# Fitting an antibody to the helices of a phage tail chaperone

The antibody Fv in this study covered a mostly helical surface on the phage XkdN-like tail assembly chaperone (TAC) from Aneurinibacillus. That surface offered patches of valine, leucine, proline and tyrosine, along with a basic loop and several polar or acidic side chains.

Target sequence: MAIVNIQDVIAKRKAKVEEKIATVYIPSLEGEIKIKAPSREDLREYDHALVYERTKENDSEVLQKATEKIILRNVVEPNLKDKDLIEALGCKKNPSAVVQEFFEVVEIPQVALFILNLAGRDNAAPVRLVDDLKN

Starting Fv: VH: QVQLQQSGPRLVRPSQTLSLTCAISGDSITNIFVYWSWIRQSPSRGLEWLGRTFYVDEWKNDYAVSVKSRITVNPDTSRNQFTLQLNSVTPEDTALYYCARKSVYLPDSGKDYWGQGTLVTVSS VL: QSALTQPASVSGSPGQSITISCTGTSSDLEDSLDVTWYQQHPDKAPKVLLYYLVLRPSGVSSRFSGSKSGNTASLTISGLQAEDQADYHCSSPGKDDALVFGGGTKLTVL

This is the structural model for those sequences.
Amino acid sequence: MAIVNIQDVIAKRKAKVEEKIATVYIPSLEGEIKIKAPSREDLREYDHALVYERTKENDSEVLQKATEKIILRNVVEPNLKDKDLIEALGCKKNPSAVVQEFFEVVEIPQVALFILNLAGRDNAAPVRLVDDLKN
Amino acid sequence: QVQLQQSGPRLVRPSQTLSLTCAISGDSITNIFVYWSWIRQSPSRGLEWLGRTFYVDEWKNDYAVSVKSRITVNPDTSRNQFTLQLNSVTPEDTALYYCARKSVYLPDSGKDYWGQGTLVTVSS
Amino acid sequence: QSALTQPASVSGSPGQSITISCTGTSSDLEDSLDVTWYQQHPDKAPKVLLYYLVLRPSGVSSRFSGSKSGNTASLTISGLQAEDQADYHCSSPGKDDALVFGGGTKLTVL
Repeated sequence: MAIVNIQDVIAKRKAKVEEKIATVYIPSLEGEIKIKAPSREDLREYDHALVYERTKENDSEVLQKATEKIILRNVVEPNLKDKDLIEALGCKKNPSAVVQEFFEVVEIPQVALFILNLAGRDNAAPVRLVDDLKN
Repeated sequence: QVQLQQSGPRLVRPSQTLSLTCAISGDSITNIFVYWSWIRQSPSRGLEWLGRTFYVDEWKNDYAVSVKSRITVNPDTSRNQFTLQLNSVTPEDTALYYCARKSVYLPDSGKDYWGQGTLVTVSS
Repeated sequence: QSALTQPASVSGSPGQSITISCTGTSSDLEDSLDVTWYQQHPDKAPKVLLYYLVLRPSGVSSRFSGSKSGNTASLTISGLQAEDQADYHCSSPGKDDALVFGGGTKLTVL
């Protein structure tokens, strides 16, 4: 087993990022949307909300807000930050509410799950210690 | 594979302390996305959540209002386990006790793991 | 204190669809997506059927589906089968307790 090569690491990371877009069918819209894998920063913010912001009194609210934010940032088509869409949905004073108006309540957790799964957060291979002494 | 293995006495006298242990394999008790919980079940009250312990920079607990004056849930990081202590028990505390792992991380949330259950009888 | 109300029992014949309700007090469920449904066979621990209102874990049949209207969450079982005979529980975060369970529903398949 050899120490990793930096150029191989760079190539693996670029290819991994560039290949993480998907198309999802949304029944209530009778159409498709395009989603992308979240960036490392988006995932850190999602993780931070779930770890540091929750209490017994707000746990559902924190989870819901984190879920909606991951959707808002990672739906690439249509543009959920489009000003005409936001105004048409009555969200001009609160643009973050566009997710709740655009999707049916039952679609939101499903879209969020698809987005998070594109990041590979559910199937990462385990890290292991190389502790075998080979002569 | 996450597994929860319970241990503890099955008979406790009234006014004593009920103590149960839940040993964890396949996960760490310091998993920041996980609540480590105690739940009991009786014919008269159904399923009752009793409390949880979890780690976020420090150990935290939440307890059900009905038992919060009598309950303590303690983590043990060195043994990768957590305990339930319920003080001043009465026959009303007779139930099947479960420990459970509940994740708040959405891709992992459908993977609840429960211990095998311990039927505890409170009787003289 | 918040409580979740379920019917004590429901029944159906094989092939039918049935629905089990879970109603909060006041507004307990109205603003919450964090509803979990459990199936429990005799002498077994509860098993998750649905979480976050509608999500099915791997290995759970698509015959199980969830919905919410106002302060009532519903579990629907389509194409009822003999092995669906079990107890069914709902849960959600409560007002004072981090988690509350419904009283449970015994489903009988006739």

Numbering runs sequentially along each chain, with no antibody scheme applied. All structures and outcomes here were computed, and none was checked by experiment.

At the start, the heavy chain met target V51, Y52 and the loop carrying R54 and K56, while its CDR-H3 reached target L113 and L116. The light chain covered target L63 and the stretch from V105 to Q110. Each mutant was made from the best design so far, called the reference, and compared with it.

## CDR-H2 and the hydrophobic patches

The first mutant paired heavy-chain D57I with light-chain P93Y. The aspartate had rested against target Y52, and the proline had grazed target S60. The mutant was predicted to bind far worse. It could not be placed reliably on the target, so there were no contacts to explain the loss.

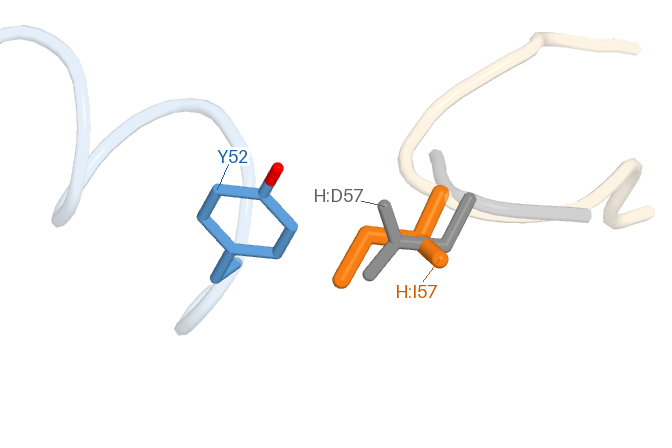
Heavy-chain D57I beside target Y52, overlaid on the reference pose, with the old side chain gray, the new one orange and the target blue. Only one of the repeated predictions is pictured each time, with dashes for its possible hydrogen bonds; some don't hold up in repeat predictions, and the text doesn't count them.

Heavy-chain L106V came with light-chain V54K. The leucine had lain against target A112, L113 and L116, and the valine against target V106 and Q110. The modelled interaction got much weaker, again without a trustworthy pose. Shortening one hydrophobic side chain or replacing the other with a charge could each have been costly.

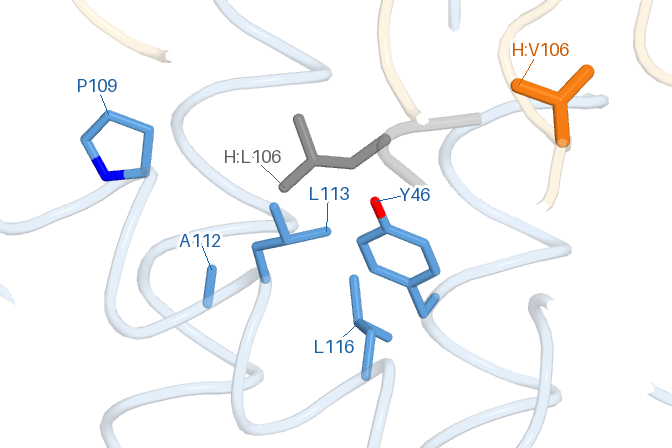
Heavy-chain L106V, overlaid on the reference pose, with target Y46, P109, A112, L113 and L116.

Heavy-chain V56L and light-chain V54I each added one carbon to a valine, the first touching target V51 and Y52, the second target V106 and Q110. This mutant badly underperformed in silico, and its position was uncertain. One or both sites may have been sensitive to shape, even with the chemistry preserved.

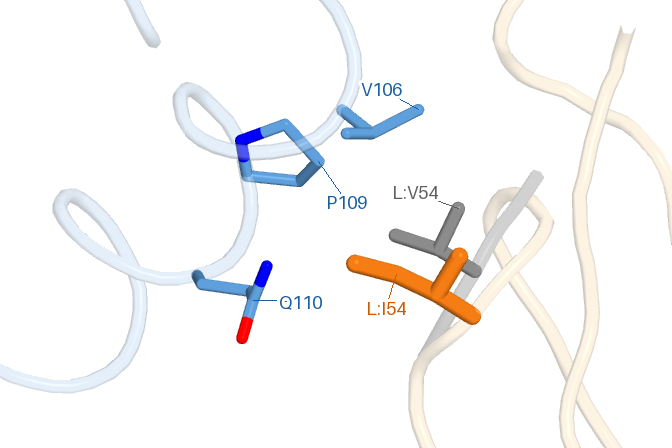
Light-chain V54I with target V106, P109 and Q110.

## CDR-H3 and the surrounding loops

Heavy-chain S109M was combined with light-chain A98P. The serine had no lasting contact with the target, and the alanine only brushed target K56. The pair was predicted to boost binding and became the reference.

The methionine reached target L63, while the proline still only brushed K56. Light-chain L33 and V54 also settled against target P109, and light-chain P93 against target S60. Covering a leucine with a flexible nonpolar side chain plausibly helped, though the proline may have contributed by stiffening CDR-L3.

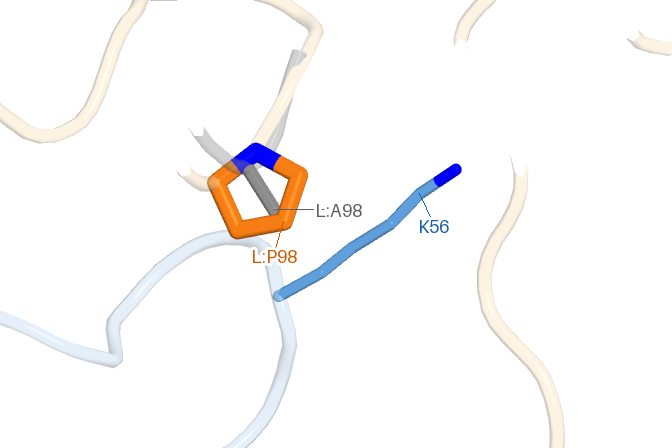
Light-chain A98P near target K56.

Heavy-chain F33Y/M109S changed a phenylalanine lying on target D47, L50 and V51, and the methionine on target L63. It was predicted to bind more weakly. The tyrosine hydrogen-bonded to D47 but left L50, and the serine lost hold of L63. Heavy-chain Y35 also lost its hydrogen bond to target R54. The new polar contact apparently did not repay these losses, though neither edit was tested alone.

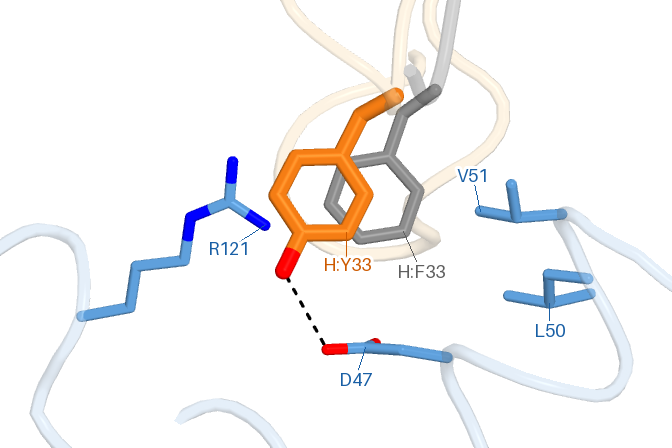
Heavy-chain F33Y with target D47, L50, V51 and R121.

Heavy-chain Y35L/P107I replaced the tyrosine bonded to target R54 and a proline resting on target L113 and L116. Predicted binding was about the same, and the reference stayed. The leucine hardly reached R54, while the isoleucine met target L113 and N117. Heavy-chain Y105 gained contact with target D47 as other packing fell away, so gains and losses may have cancelled.

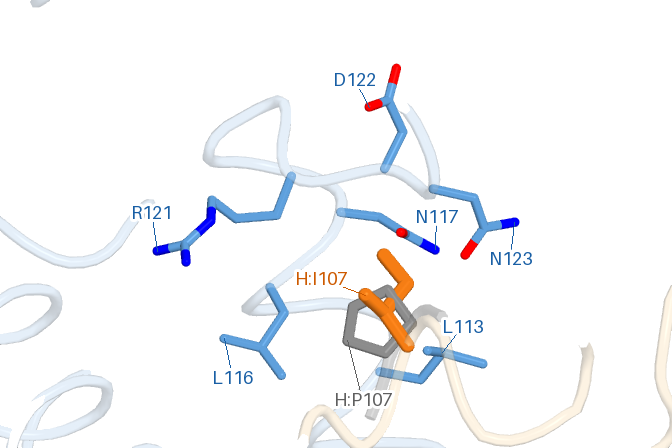
Heavy-chain P107I among target L113, L116, N117 and R121.

Heavy-chain P107I then appeared with light-chain D31K, at an aspartate that had made a backbone hydrogen bond with target Q64. This mutant outperformed the reference in silico, and both edits were carried forward.

The isoleucine lay against target L113 and R121, and the lysine kept the backbone bond. Heavy-chain Y105 gained a hydrogen bond to target D47, and target R54 traded its bond with heavy-chain Y35 for a backbone bond with heavy-chain V104. A better-seated CDR-H3 was one possible cause, but P107I had changed partners between the two mutants, so its own share remained unclear.

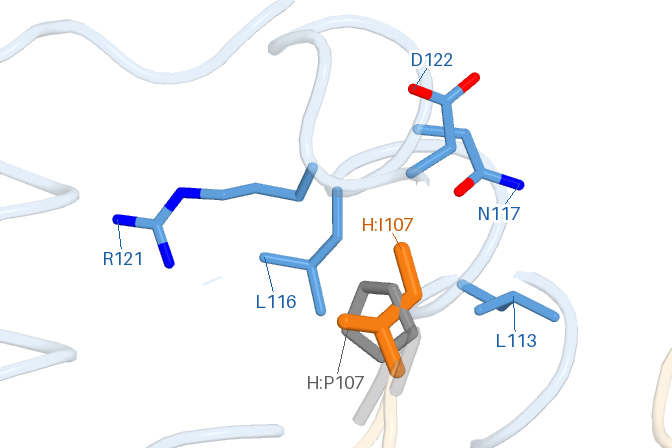
Heavy-chain P107I with target L113, L116, N117, R121 and D122.

## CDR-L2 and the edges of the interface

Light-chain K31T/Y52I altered the lysine bonded to target Q64 and a tyrosine spanning target L63 and P109. The edits were predicted to diminish binding. The isoleucine kept only P109, and light-chain positions 31 and 33 both lost their backbone bonds with Q64. The smaller side chain probably could not bridge the two helical stretches, and CDR-L1 may have loosened too.

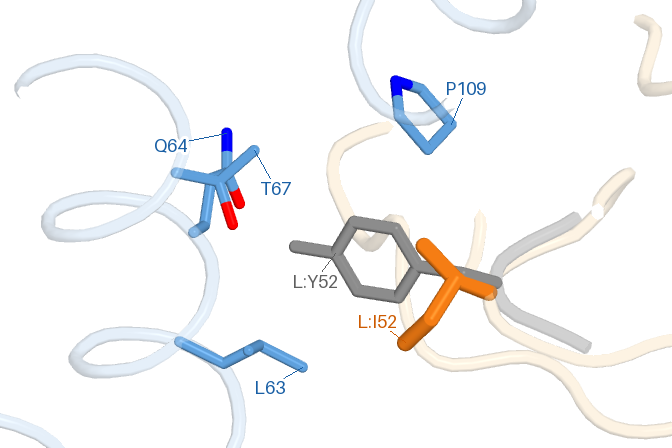
Light-chain Y52I with target L63, Q64, T67 and P109.

Heavy-chain D108T accompanied light-chain L53Y. The aspartate had no consistent target partner, and the leucine had touched target V106. The modelled interaction became far weaker. The threonine stayed unengaged and the tyrosine hydrogen-bonded to the backbone of target V105, but the whole Fv shifted. Heavy-chain R52 lost a salt bridge with target D59, and heavy-chain D62 and Y63 let go of target K56. Making room for the larger ring may have caused the move, as might a reshaped CDR-H3.

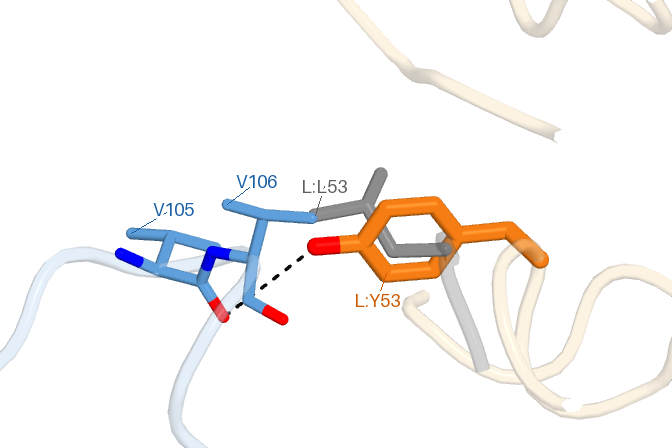
Light-chain L53Y beside target V105 and V106.

Heavy-chain D57Y/K111T changed an aspartate that by now only skimmed target Y52 and a lysine with no regular target contact. Predicted binding was essentially unchanged, and neither edit was kept. The new tyrosine leaned on Y52, while the threonine found no partner. Extra packing at this spot seemed to be worth little.

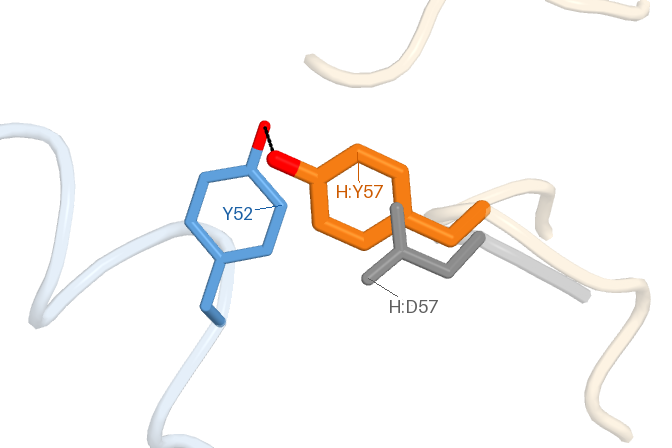
Heavy-chain D57Y next to target Y52.

## The polar patch around target D59 and S60

Heavy-chain R52Q and light-chain P98D both involved target D59, which had formed a salt bridge with the arginine and rested against the proline. The mutant was predicted to bind much more weakly. Neither new residue held on to the target, and light-chain D97 lost its salt bridge with target K56. Removing a positive charge and adding a negative one near D59 probably spoiled the electrostatic match, despite added CDR-H3 packing on target L116.

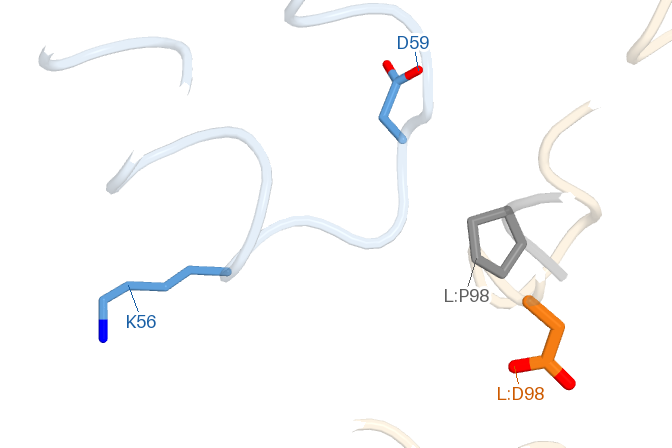
Light-chain P98D with target K56 and D59.

Light-chain S32T/P93N changed a serine that grazed target S60 and Q64 and a proline that sat on S60. It was predicted to bind more tightly and became the reference.

The asparagine stayed on S60, and the threonine only brushed Q64. The clearest gain came at unedited light-chain D34, which now pressed against target S60 and hydrogen-bonded to it, although light-chain L53 left target V106. The edits may have worked indirectly, by positioning a neighbour.

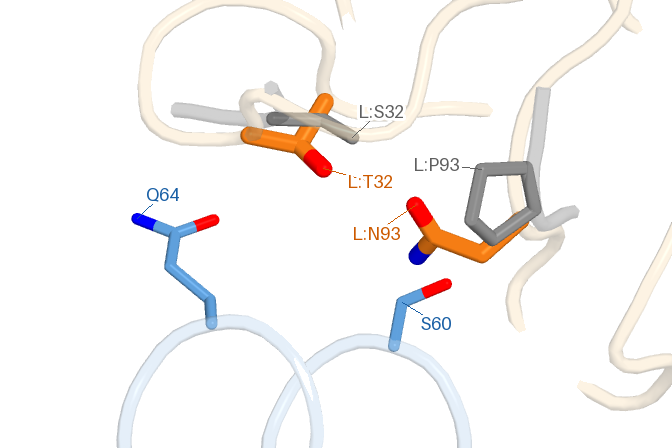
Light-chain S32T/P93N with target S60 and Q64.

Heavy-chain D57I was next paired with light-chain N93L. The aspartate had been just within reach of target Y52, and the asparagine had lain on target S60. Binding was predicted to be far worse. The isoleucine packed against Y52, but the leucine scarcely met S60. The hydrogen bond from light-chain D34 to S60 vanished, as did the CDR-L1 backbone bonds with target Q64.

Together with the earlier tyrosine, this suggested that bulky hydrophobic residues fitted poorly at light-chain position 93. Both mutants also carried heavy-chain D57I, however, so the blame could not be separated.

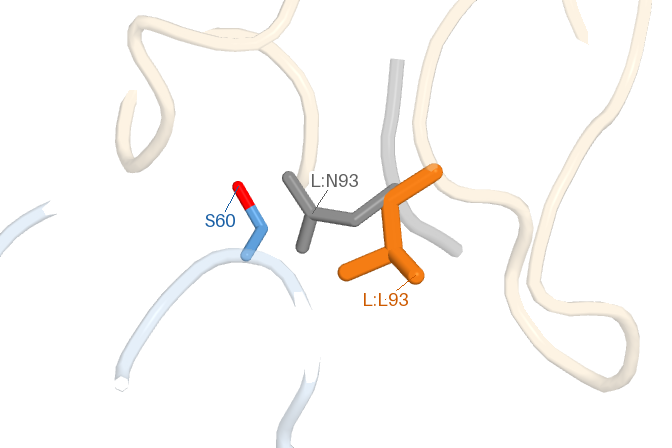
Light-chain N93L beside target S60.

## Where CDR-H3 and CDR-L2 met the helices

Heavy-chain L106F was joined by light-chain Y52D. The leucine now sat loosely among target Y46, L63, T67, A112 and L116, while the tyrosine spanned target L63 and P109. The mutant underperformed in silico by a wide margin.

The phenylalanine packed against Y46 and L116, but heavy-chain Y105 came away from target Y46 and L50. The aspartate made only glancing contact, and the salt bridge to target D59 broke. The new ring may have crowded its neighbour, and a short acid was probably a poor substitute on a nonpolar patch.

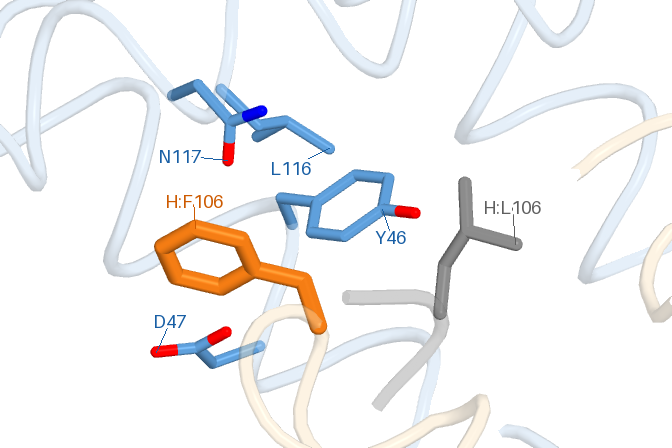
Heavy-chain L106F, with the reference overlaid on the mutant's pose, among target Y46, D47, L116 and N117.

## The whole interface

The best design carried heavy-chain P107I/S109M and light-chain D31K/S32T/P93N/A98P. It was predicted to bind far better than the starting Fv, and its interface was modelled with confidence.

Final Fv: VH: QVQLQQSGPRLVRPSQTLSLTCAISGDSITNIFVYWSWIRQSPSRGLEWLGRTFYVDEWKNDYAVSVKSRITVNPDTSRNQFTLQLNSVTPEDTALYYCARKSVYLIDMGKDYWGQGTLVTVSS VL: QSALTQPASVSGSPGQSITISCTGTSSDLEKTLDVTWYQQHPDKAPKVLLYYLVLRPSGVSSRFSGSKSGNTASLTISGLQAEDQADYHCSSNGKDDPLVFGGGTKLTVL

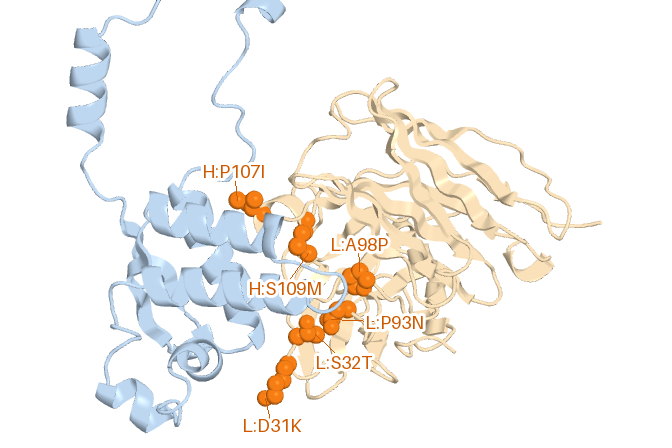
The final complex, with the target pale blue, the binder pale orange and side chains that differ from the start as orange spheres.

The predictions favored nonpolar cover for the target's helices. Heavy-chain I32, F33 and V56 gathered around target V51, heavy-chain I107 and light-chain L55 met target L113, and heavy-chain M109 lay on target L63. Tyrosines served where reach was needed: light-chain Y52 spanned target L63 and P109, and heavy-chain Y105 covered target Y46 and L50 while bonding to D47.

On the polar stretch, the models favored opposite charges, with heavy-chain R52 facing target D59 and light-chain D97 facing target K56. They also favored compact polar residues, light-chain D34 and N93, at target S60, and a CDR-L1 able to make backbone bonds with target Q64.

Because edits came in pairs, the warnings were tentative. The predictions argued against replacing the valines at heavy-chain 56 and light-chain 54, shrinking light-chain Y52, resizing heavy-chain L106, putting bulky residues at light-chain 53 or 93, or making the binder more negative near target D59. Above all, they favored new contacts that left the salt bridges and the bonds to target S60 and Q64 intact.